Biochemist: The target is large ribosomal subunit protein uL29 from Planctomycetota: MKASEIREMNPDELDDELENLQRKFFDIRTQAVTEKLEDPTQLTKVKRDIARLKTILRERQLARQKAEKKDQNEHE

The starting antibody Fv is: VH: QVQLQQSGDDLVKPGASVKLSCKASGYTFTDYKMDWIKQRPGQGLEWIGRINPRRGTTYYNEIFKGKATLTVDISSSTAYIQLSSLSSEDSAVYFCARKLYFLTPMDYWGQGTSVTVSS VL: DIQMTQSPASLSASVGETVTITCRTSGDILSSLAWYQQKQGKSPQLLVYNTDILADGVPSRFSGSGSVTQYTLKISSLQPEDFGNYYCQHYSARSSTFGGGTKVEIK

Co-folded model of the target and the binder:
Amino acid sequence: MKASEIREMNPDELDDELENLQRKFFDIRTQAVTEKLEDPTQLTKVKRDIARLKTILRERQLARQKAEKKDQNEHE
Amino acid sequence: QVQLQQSGDDLVKPGASVKLSCKASGYTFTDYKMDWIKQRPGQGLEWIGRINPRRGTTYYNEIFKGKATLTVDISSSTAYIQLSSLSSEDSAVYFCARKLYFLTPMDYWGQGTSVTVSS
Amino acid sequence: DIQMTQSPASLSASVGETVTITCRTSGDILSSLAWYQQKQGKSPQLLVYNTDILADGVPSRFSGSGSVTQYTLKISSLQPEDFGNYYCQHYSARSSTFGGGTKVEIK
Repeated sequence: MKASEIREMNPDELDDELENLQRKFFDIRTQAVTEKLEDPTQLTKVKRDIARLKTILRERQLARQKAEKKDQNEHE
Repeated sequence: QVQLQQSGDDLVKPGASVKLSCKASGYTFTDYKMDWIKQRPGQGLEWIGRINPRRGTTYYNEIFKGKATLTVDISSSTAYIQLSSLSSEDSAVYFCARKLYFLTPMDYWGQGTSVTVSS
Repeated sequence: DIQMTQSPASLSASVGETVTITCRTSGDILSSLAWYQQKQGKSPQLLVYNTDILADGVPSRFSGSGSVTQYTLKISSLQPEDFGNYYCQHYSARSSTFGGGTKVEIK
């Protein structure tokens, strides 16, 4: 999944995608334990996607905190 | 300044219902989820559920299904929890706390509302 | 659902000591774990999130670490204001789960 696609998502779409990736992670991990490794890089790829999303979530959270501090100062 | 102002403490009778409020200010109410947390005296934190104000969607801890109902009033930026069929086990402090996304922490908490159920 | 086991339930320490609190999970939570501090009669306050990221304004004597199913909060050089209760929390799309808590008391 590309960063540009993630940037186009609104907050609800991001949460939906995170839920989908968590489910995918569980499914792939269960398959790897119960079956022969068909593509050992699948688990790593899903973990990277989750990590990329978490990085973007943190950036958005920090940007909102900065905006909230600015609004607070303006109400003084 | 971000603030979650919860309603005043309540003394209620067994079998009754109570509705607690959490009024948000200092941010865009519909951008954040609102979680509710229970804490019995001298005990730990127990997650009750979450509501997404923009979508109206709710998630509940299974043990609180049928006990707690989460709602919002977007026009007043207020989240509500209704507790039904009250018993002594419902005597606790109830907190509201906001979070931006599912996989983010609760960054602001209300002051808590104490509910006491007495016979 | 993920089970959270926090240990110890209580500890006693002197000012200046280093203490460690552990949170174990029943499954891989992908480092989606926070630590909160709660002083008596107050709301919880966020200390650490995503395992090792300090919340804004939290002193650097607090640090988090861990992975997969075991996570640790470390308080170096304990200060008088650090006594109180500490909770770990796992957050996911469908639920949040708190550990049982750790009471940190003055020795």

How does it sit?

Structural biologist: Every structure and binding effect here is computed, not measured. Numbering runs sequentially along each chain, and residues not marked heavy or light are the target's. The Fv lies across helices, its heavy chain meeting D12, D15, R64 and E68, its light chain Q22, F25 and K54.

Biochemist: Heavy L103 rests against L18 and Q22, and light L30 against F25. Does changing both from L to D raise, lower or preserve binding?

Structural biologist: It lowers predicted binding sharply, leaving no reliable pose. Burying charges against hydrophobic side chains is probably costly.

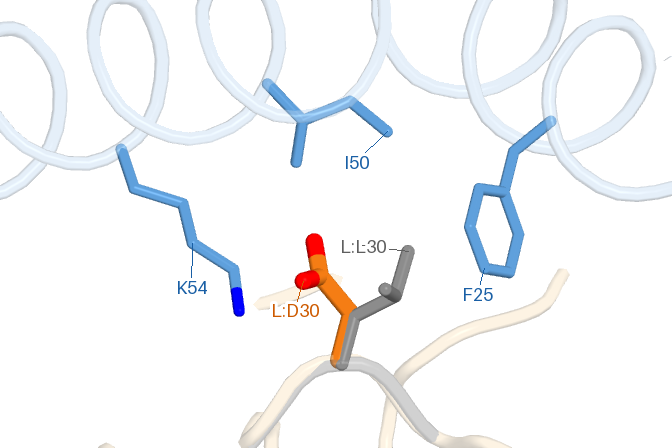
Light L to D at position 30, overlaid on the parent's pose near F25, I50 and K54, with the old side chain gray, the new orange and target residues blue. These views use one predicted model apiece and draw its polar contacts as dashes; the text goes by what most predictions agree on, which may be fewer bonds.

Biochemist: Take light D to Y at position 56 and A to F at 93. The aspartate pairs with K69; the alanine touches E19. Stronger or weaker?

Structural biologist: Stronger, as modelled, so this becomes the parent sequence. The tyrosine lies against K69, and the phenylalanine spans L18, E19 and Q22. Both rings plausibly bury more surface.

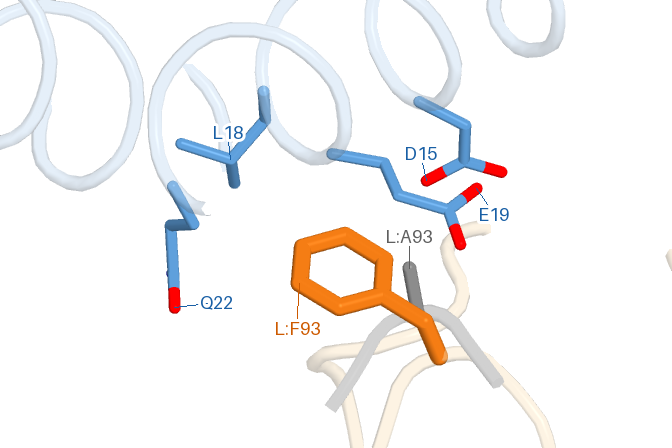
Light A to F at position 93, beside L18, E19 and Q22.

Biochemist: Is binding better with heavy L to Y at position 100 and F to Y at 102? The leucine contacts P11, Q61 and R64; the phenylalanine, D15.

Structural biologist: No, it is predicted to be worse. Heavy Y100 hydrogen-bonds to R64 but leaves Q61, and heavy D31 loses its R64 salt bridge, possibly a poor trade.

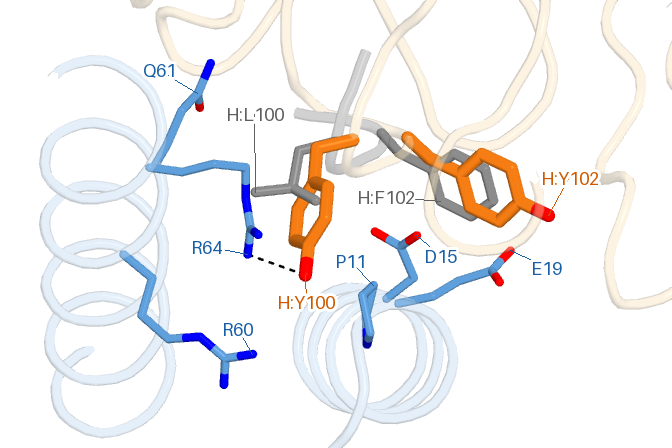
Tyrosines at heavy positions 100 and 102, near D15, Q61 and R64.

Biochemist: How does heavy Y to F at position 32 fare, with light L to T at 30? The tyrosine leans on R64; the leucine now only grazes Q22 and K54.

Structural biologist: Far worse in the prediction, with no dependable pose. Those modest contacts don't explain so large a drop.

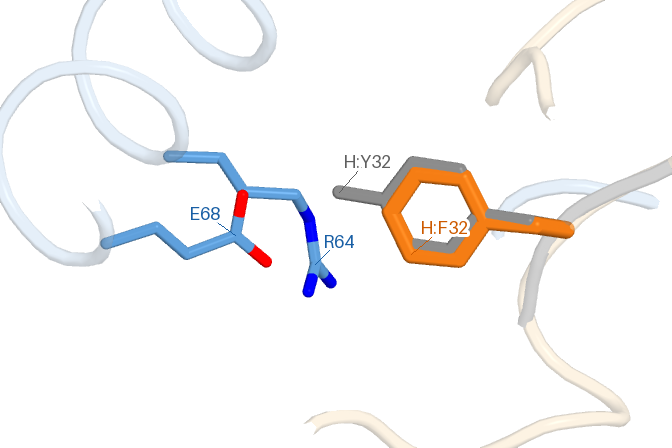
Heavy Y to F at position 32, near R64 and E68.

Biochemist: Heavy D31 pairs with R64, and heavy F102 contacts D15. Gain, loss or no change from D to N at position 31 and F to Q at 102?

Structural biologist: A computed loss. The glutamine keeps the backbone hydrogen bond to D15, but the neutral asparagine scarcely reaches R64, so the missing salt bridge is a likely cause.

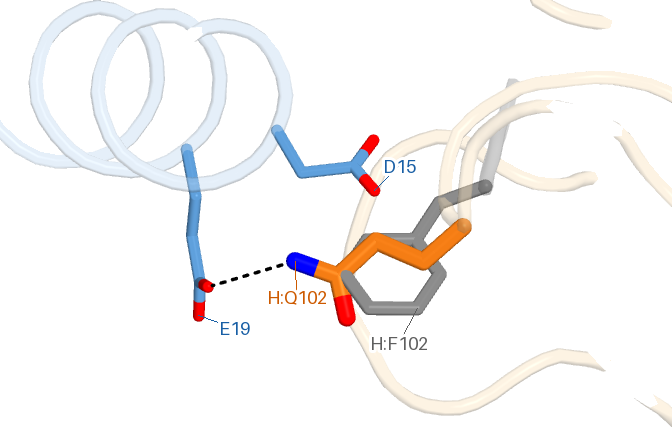
Heavy F to Q at position 102, beside D15 and E19.

Biochemist: What about heavy F to L at position 102, on D15, with light S to L at 92, which lacks a steady contact?

Structural biologist: That raises predicted binding and becomes the parent sequence. Heavy L102 holds D15, while light L92 and light L30 both reach F26. Covering that exposed ring probably helps.

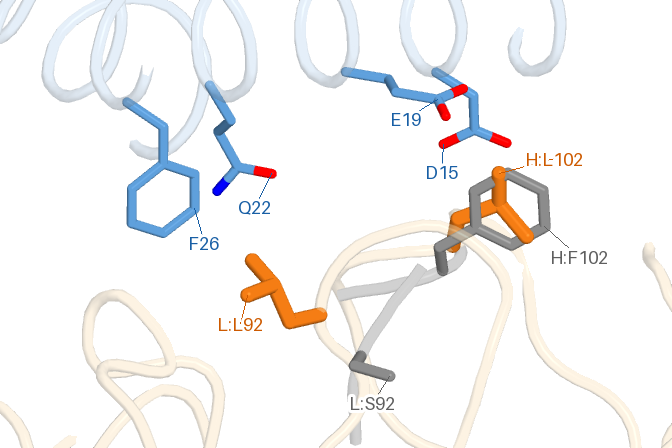
Leucines at heavy position 102 and light position 92, near D15 and F26.

Biochemist: Light D28 pairs with R29, and light F93 now covers E19, Q22, R23 and F26. Stronger or weaker with D to K at position 28 and F to H at 93?

Structural biologist: Much weaker, by prediction, and no convincing pose emerges. Lysine would repel R29, and histidine offers less hydrophobic surface.

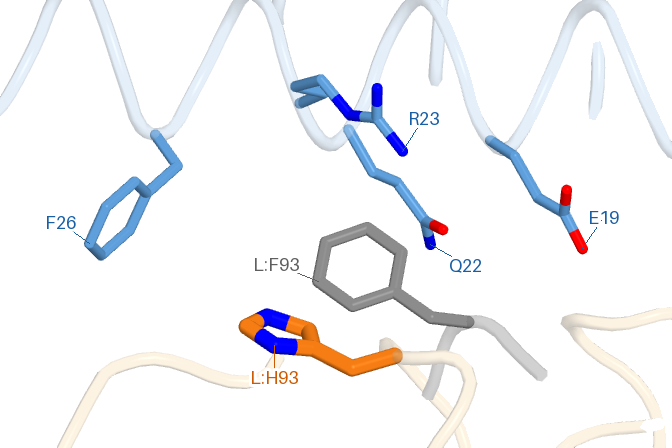
Light F to H at position 93, near Q22, R23 and F26.

Biochemist: Does it bind better with heavy R to N at position 55 and light F to W at 93? The arginine pairs with D16; the phenylalanine covers that same patch.

Structural biologist: No, it is modelled as about the same, so the parent stays. Tryptophan keeps all four neighbours. The D16 salt bridge disappears, and is either dispensable or compensated.

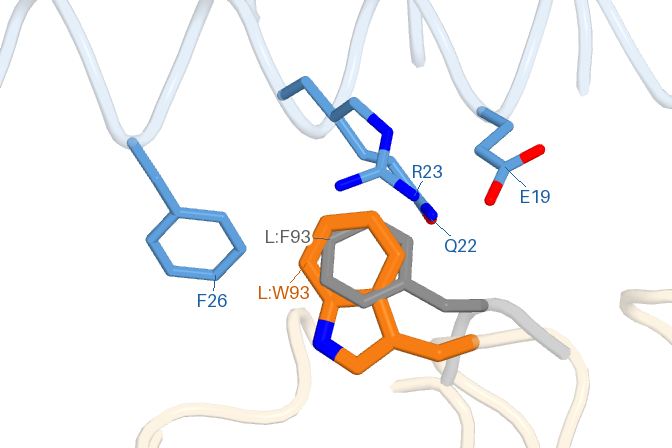
Light F to W at position 93, against E19, Q22, R23 and F26.

Biochemist: How do heavy D to V at position 31 and light L to N at 30 fare? The aspartate pairs with R64; the leucine contacts Q22, F25 and F26.

Structural biologist: Worse, computationally. Valine only brushes P11 and R64, and asparagine retains just a backbone hydrogen bond to K54. Lost charge pairing and lost packing could each contribute.

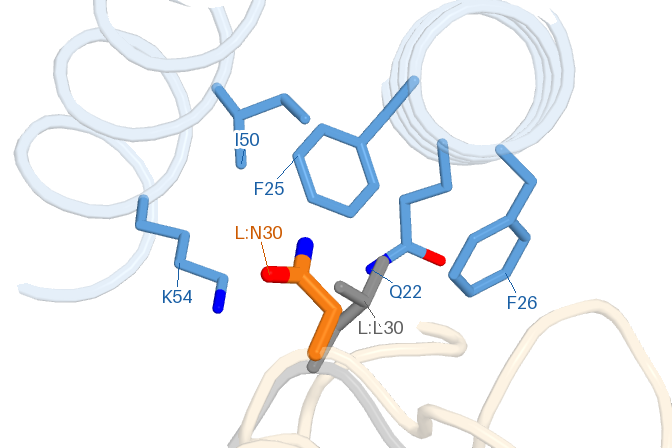
Light L to N at position 30, near F25, F26 and K54.

Biochemist: Heavy R54 pairs with D12, and heavy L103 touches L18. Gain or loss from R to L at position 54 and L to K at 103?

Structural biologist: A large predicted loss. The lysine reaches L18 and E19 and hydrogen-bonds to Q22, but the leucine forfeits the D12 salt bridge. A charge beside L18 may also be unwelcome.

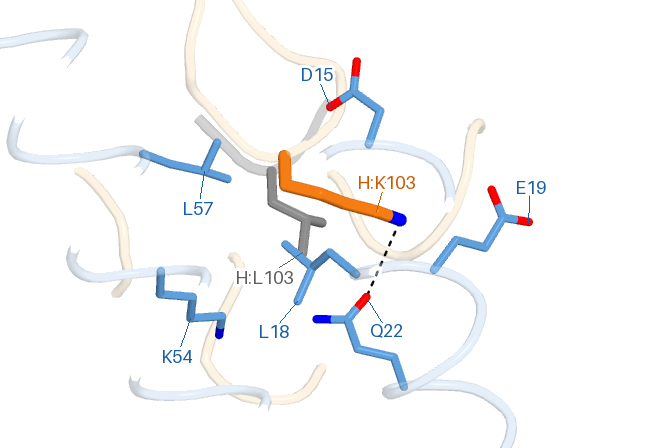
Heavy L to K at position 103, near L18, E19 and Q22.

Biochemist: Return to heavy R to N at position 55, the D16 partner, with light F to H at 93, on the F26 patch. What happens to binding?

Structural biologist: The prediction falls. Asparagine makes no lasting contact, and histidine merely grazes Q22. Only position 93 differs from the tryptophan variant, which held level, so a large hydrophobic ring seems to matter there.

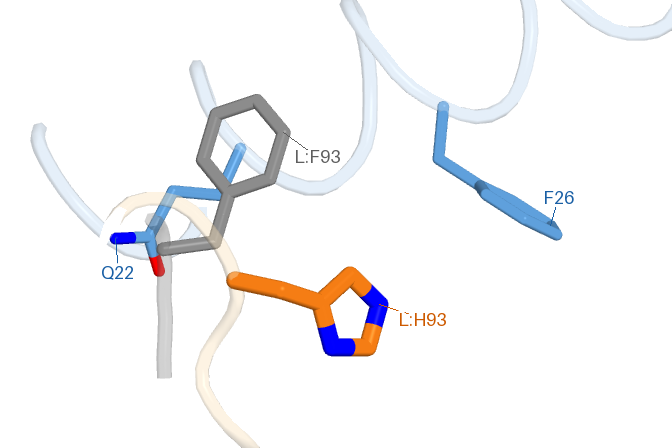
Light F to H at position 93, with the parent overlaid on the new pose, near Q22 and F26.

Biochemist: Stronger or weaker with heavy L to T at position 103 and M to L at 106? The leucine touches L18; the methionine has no steady target contact.

Structural biologist: Predicted stronger, making it the parent sequence. The threonine meets K54, while heavy L106 stays off the target. Heavy L102 gains E19 and light Y49 gains Q61, so the loop may settle differently, though neither change can be credited alone.

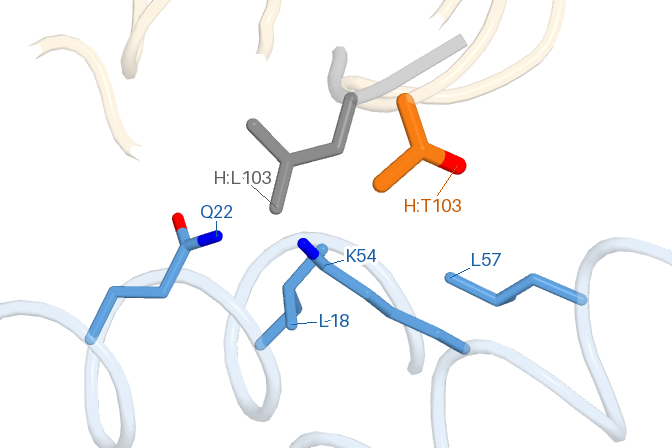
Heavy L to T at position 103, near L18 and K54.

Biochemist: Is binding better with heavy L to F at position 102 and light F to A at 93, both starting residues? The leucine touches D15 and E19; the phenylalanine, E19, Q22, R23 and F26.

Structural biologist: No, the model makes it far worse. Heavy F102 keeps D15 but not E19, and alanine, apparently too short, loses the whole patch.

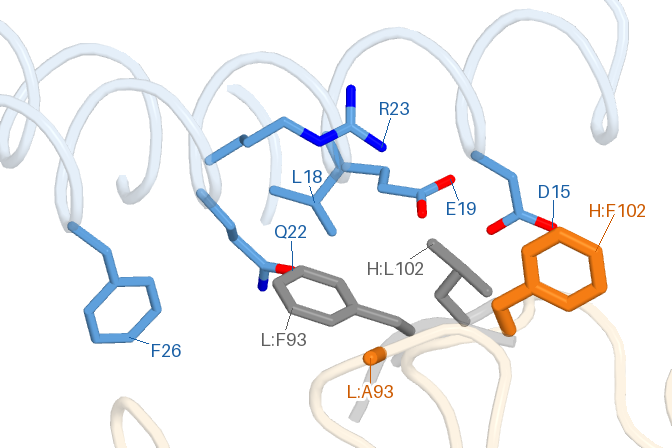
Heavy L to F at position 102 and light F to A at 93, near D15, E19 and F26.

Biochemist: Light Y49 hydrogen-bonds to R58 and Q61, and light F93 covers its patch. How does Y to D at position 49 fare, with F to D at 93?

Structural biologist: Far worse, as computed. Light D49 keeps only the Q61 bond, and light D93 hardly meets Q22 and F26. Small, charged side chains probably cannot replace the rings' packing.

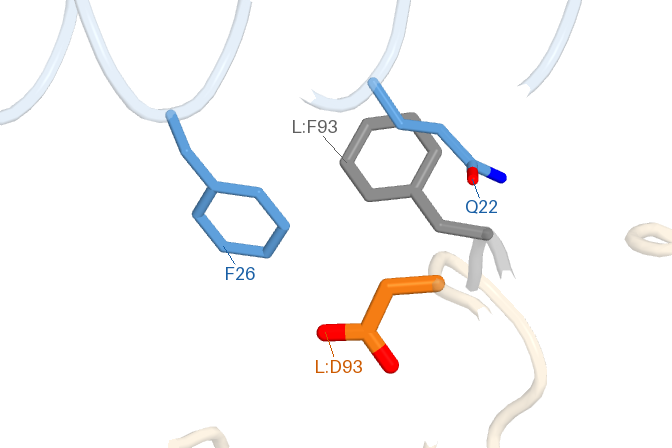
Light F to D at position 93, with the parent overlaid on the new pose, near Q22 and F26.

Biochemist: Heavy Y101 contacts P11, D15, L57 and R60, and heavy L102 contacts D15 and E19. Gain or loss from Y to P at position 101 and L to Q at 102?

Structural biologist: A large modelled loss. Proline touches only P11 and R64, glutamine shifts toward L57, and heavy D31 loses its salt bridge. Proline likely both removes a bridging ring and reshapes the loop.

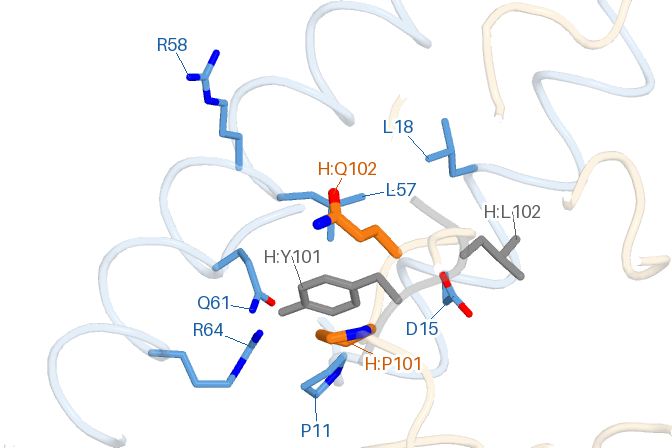
Heavy Y to P at position 101 and L to Q at 102, near P11, D15 and L57.

Biochemist: Which design is best overall?

Structural biologist: The one carrying heavy L102, T103 and L106 with light Y56, L92 and F93. It is predicted to bind far better than the start, with moderate confidence in its interface: VH: QVQLQQSGDDLVKPGASVKLSCKASGYTFTDYKMDWIKQRPGQGLEWIGRINPRRGTTYYNEIFKGKATLTVDISSSTAYIQLSSLSSEDSAVYFCARKLYLTTPLDYWGQGTSVTVSS VL: DIQMTQSPASLSASVGETVTITCRTSGDILSSLAWYQQKQGKSPQLLVYNTDILAYGVPSRFSGSGSVTQYTLKISSLQPEDFGNYYCQHYLFRSSTFGGGTKVEIK

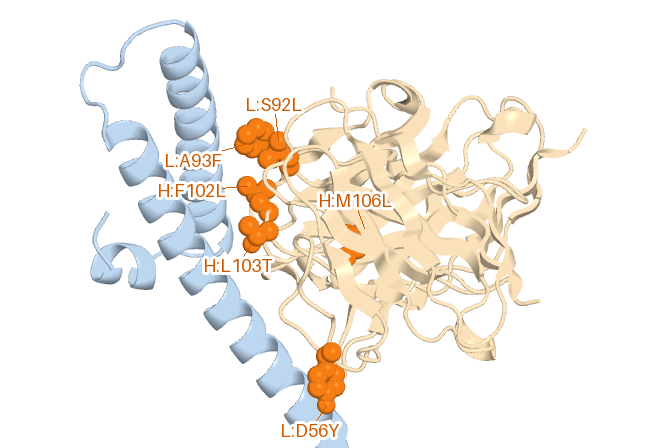
The final complex, target pale blue and binder pale orange, with changed side chains as orange spheres.

Biochemist: So what does this target want?

Structural biologist: The predictions favor hydrophobic cover around Q22, F25 and F26: phenylalanine or tryptophan at light 93, and leucines at light 30 and 92. They favor heavy Y101 bridging P11 and L57, leucine at heavy 102 with its backbone bonded to D15, a small neutral residue at heavy 103, and tyrosines at light 49 and 56. Salt bridges look worth keeping from heavy D31 to R64, heavy R54 to D12 and light D28 to R29.

They disfavor charge at heavy 103, polar residues at light 30, small or polar ones at light 93, and proline at heavy 101. Because the changes come in pairs, most of these single-position preferences remain inferences.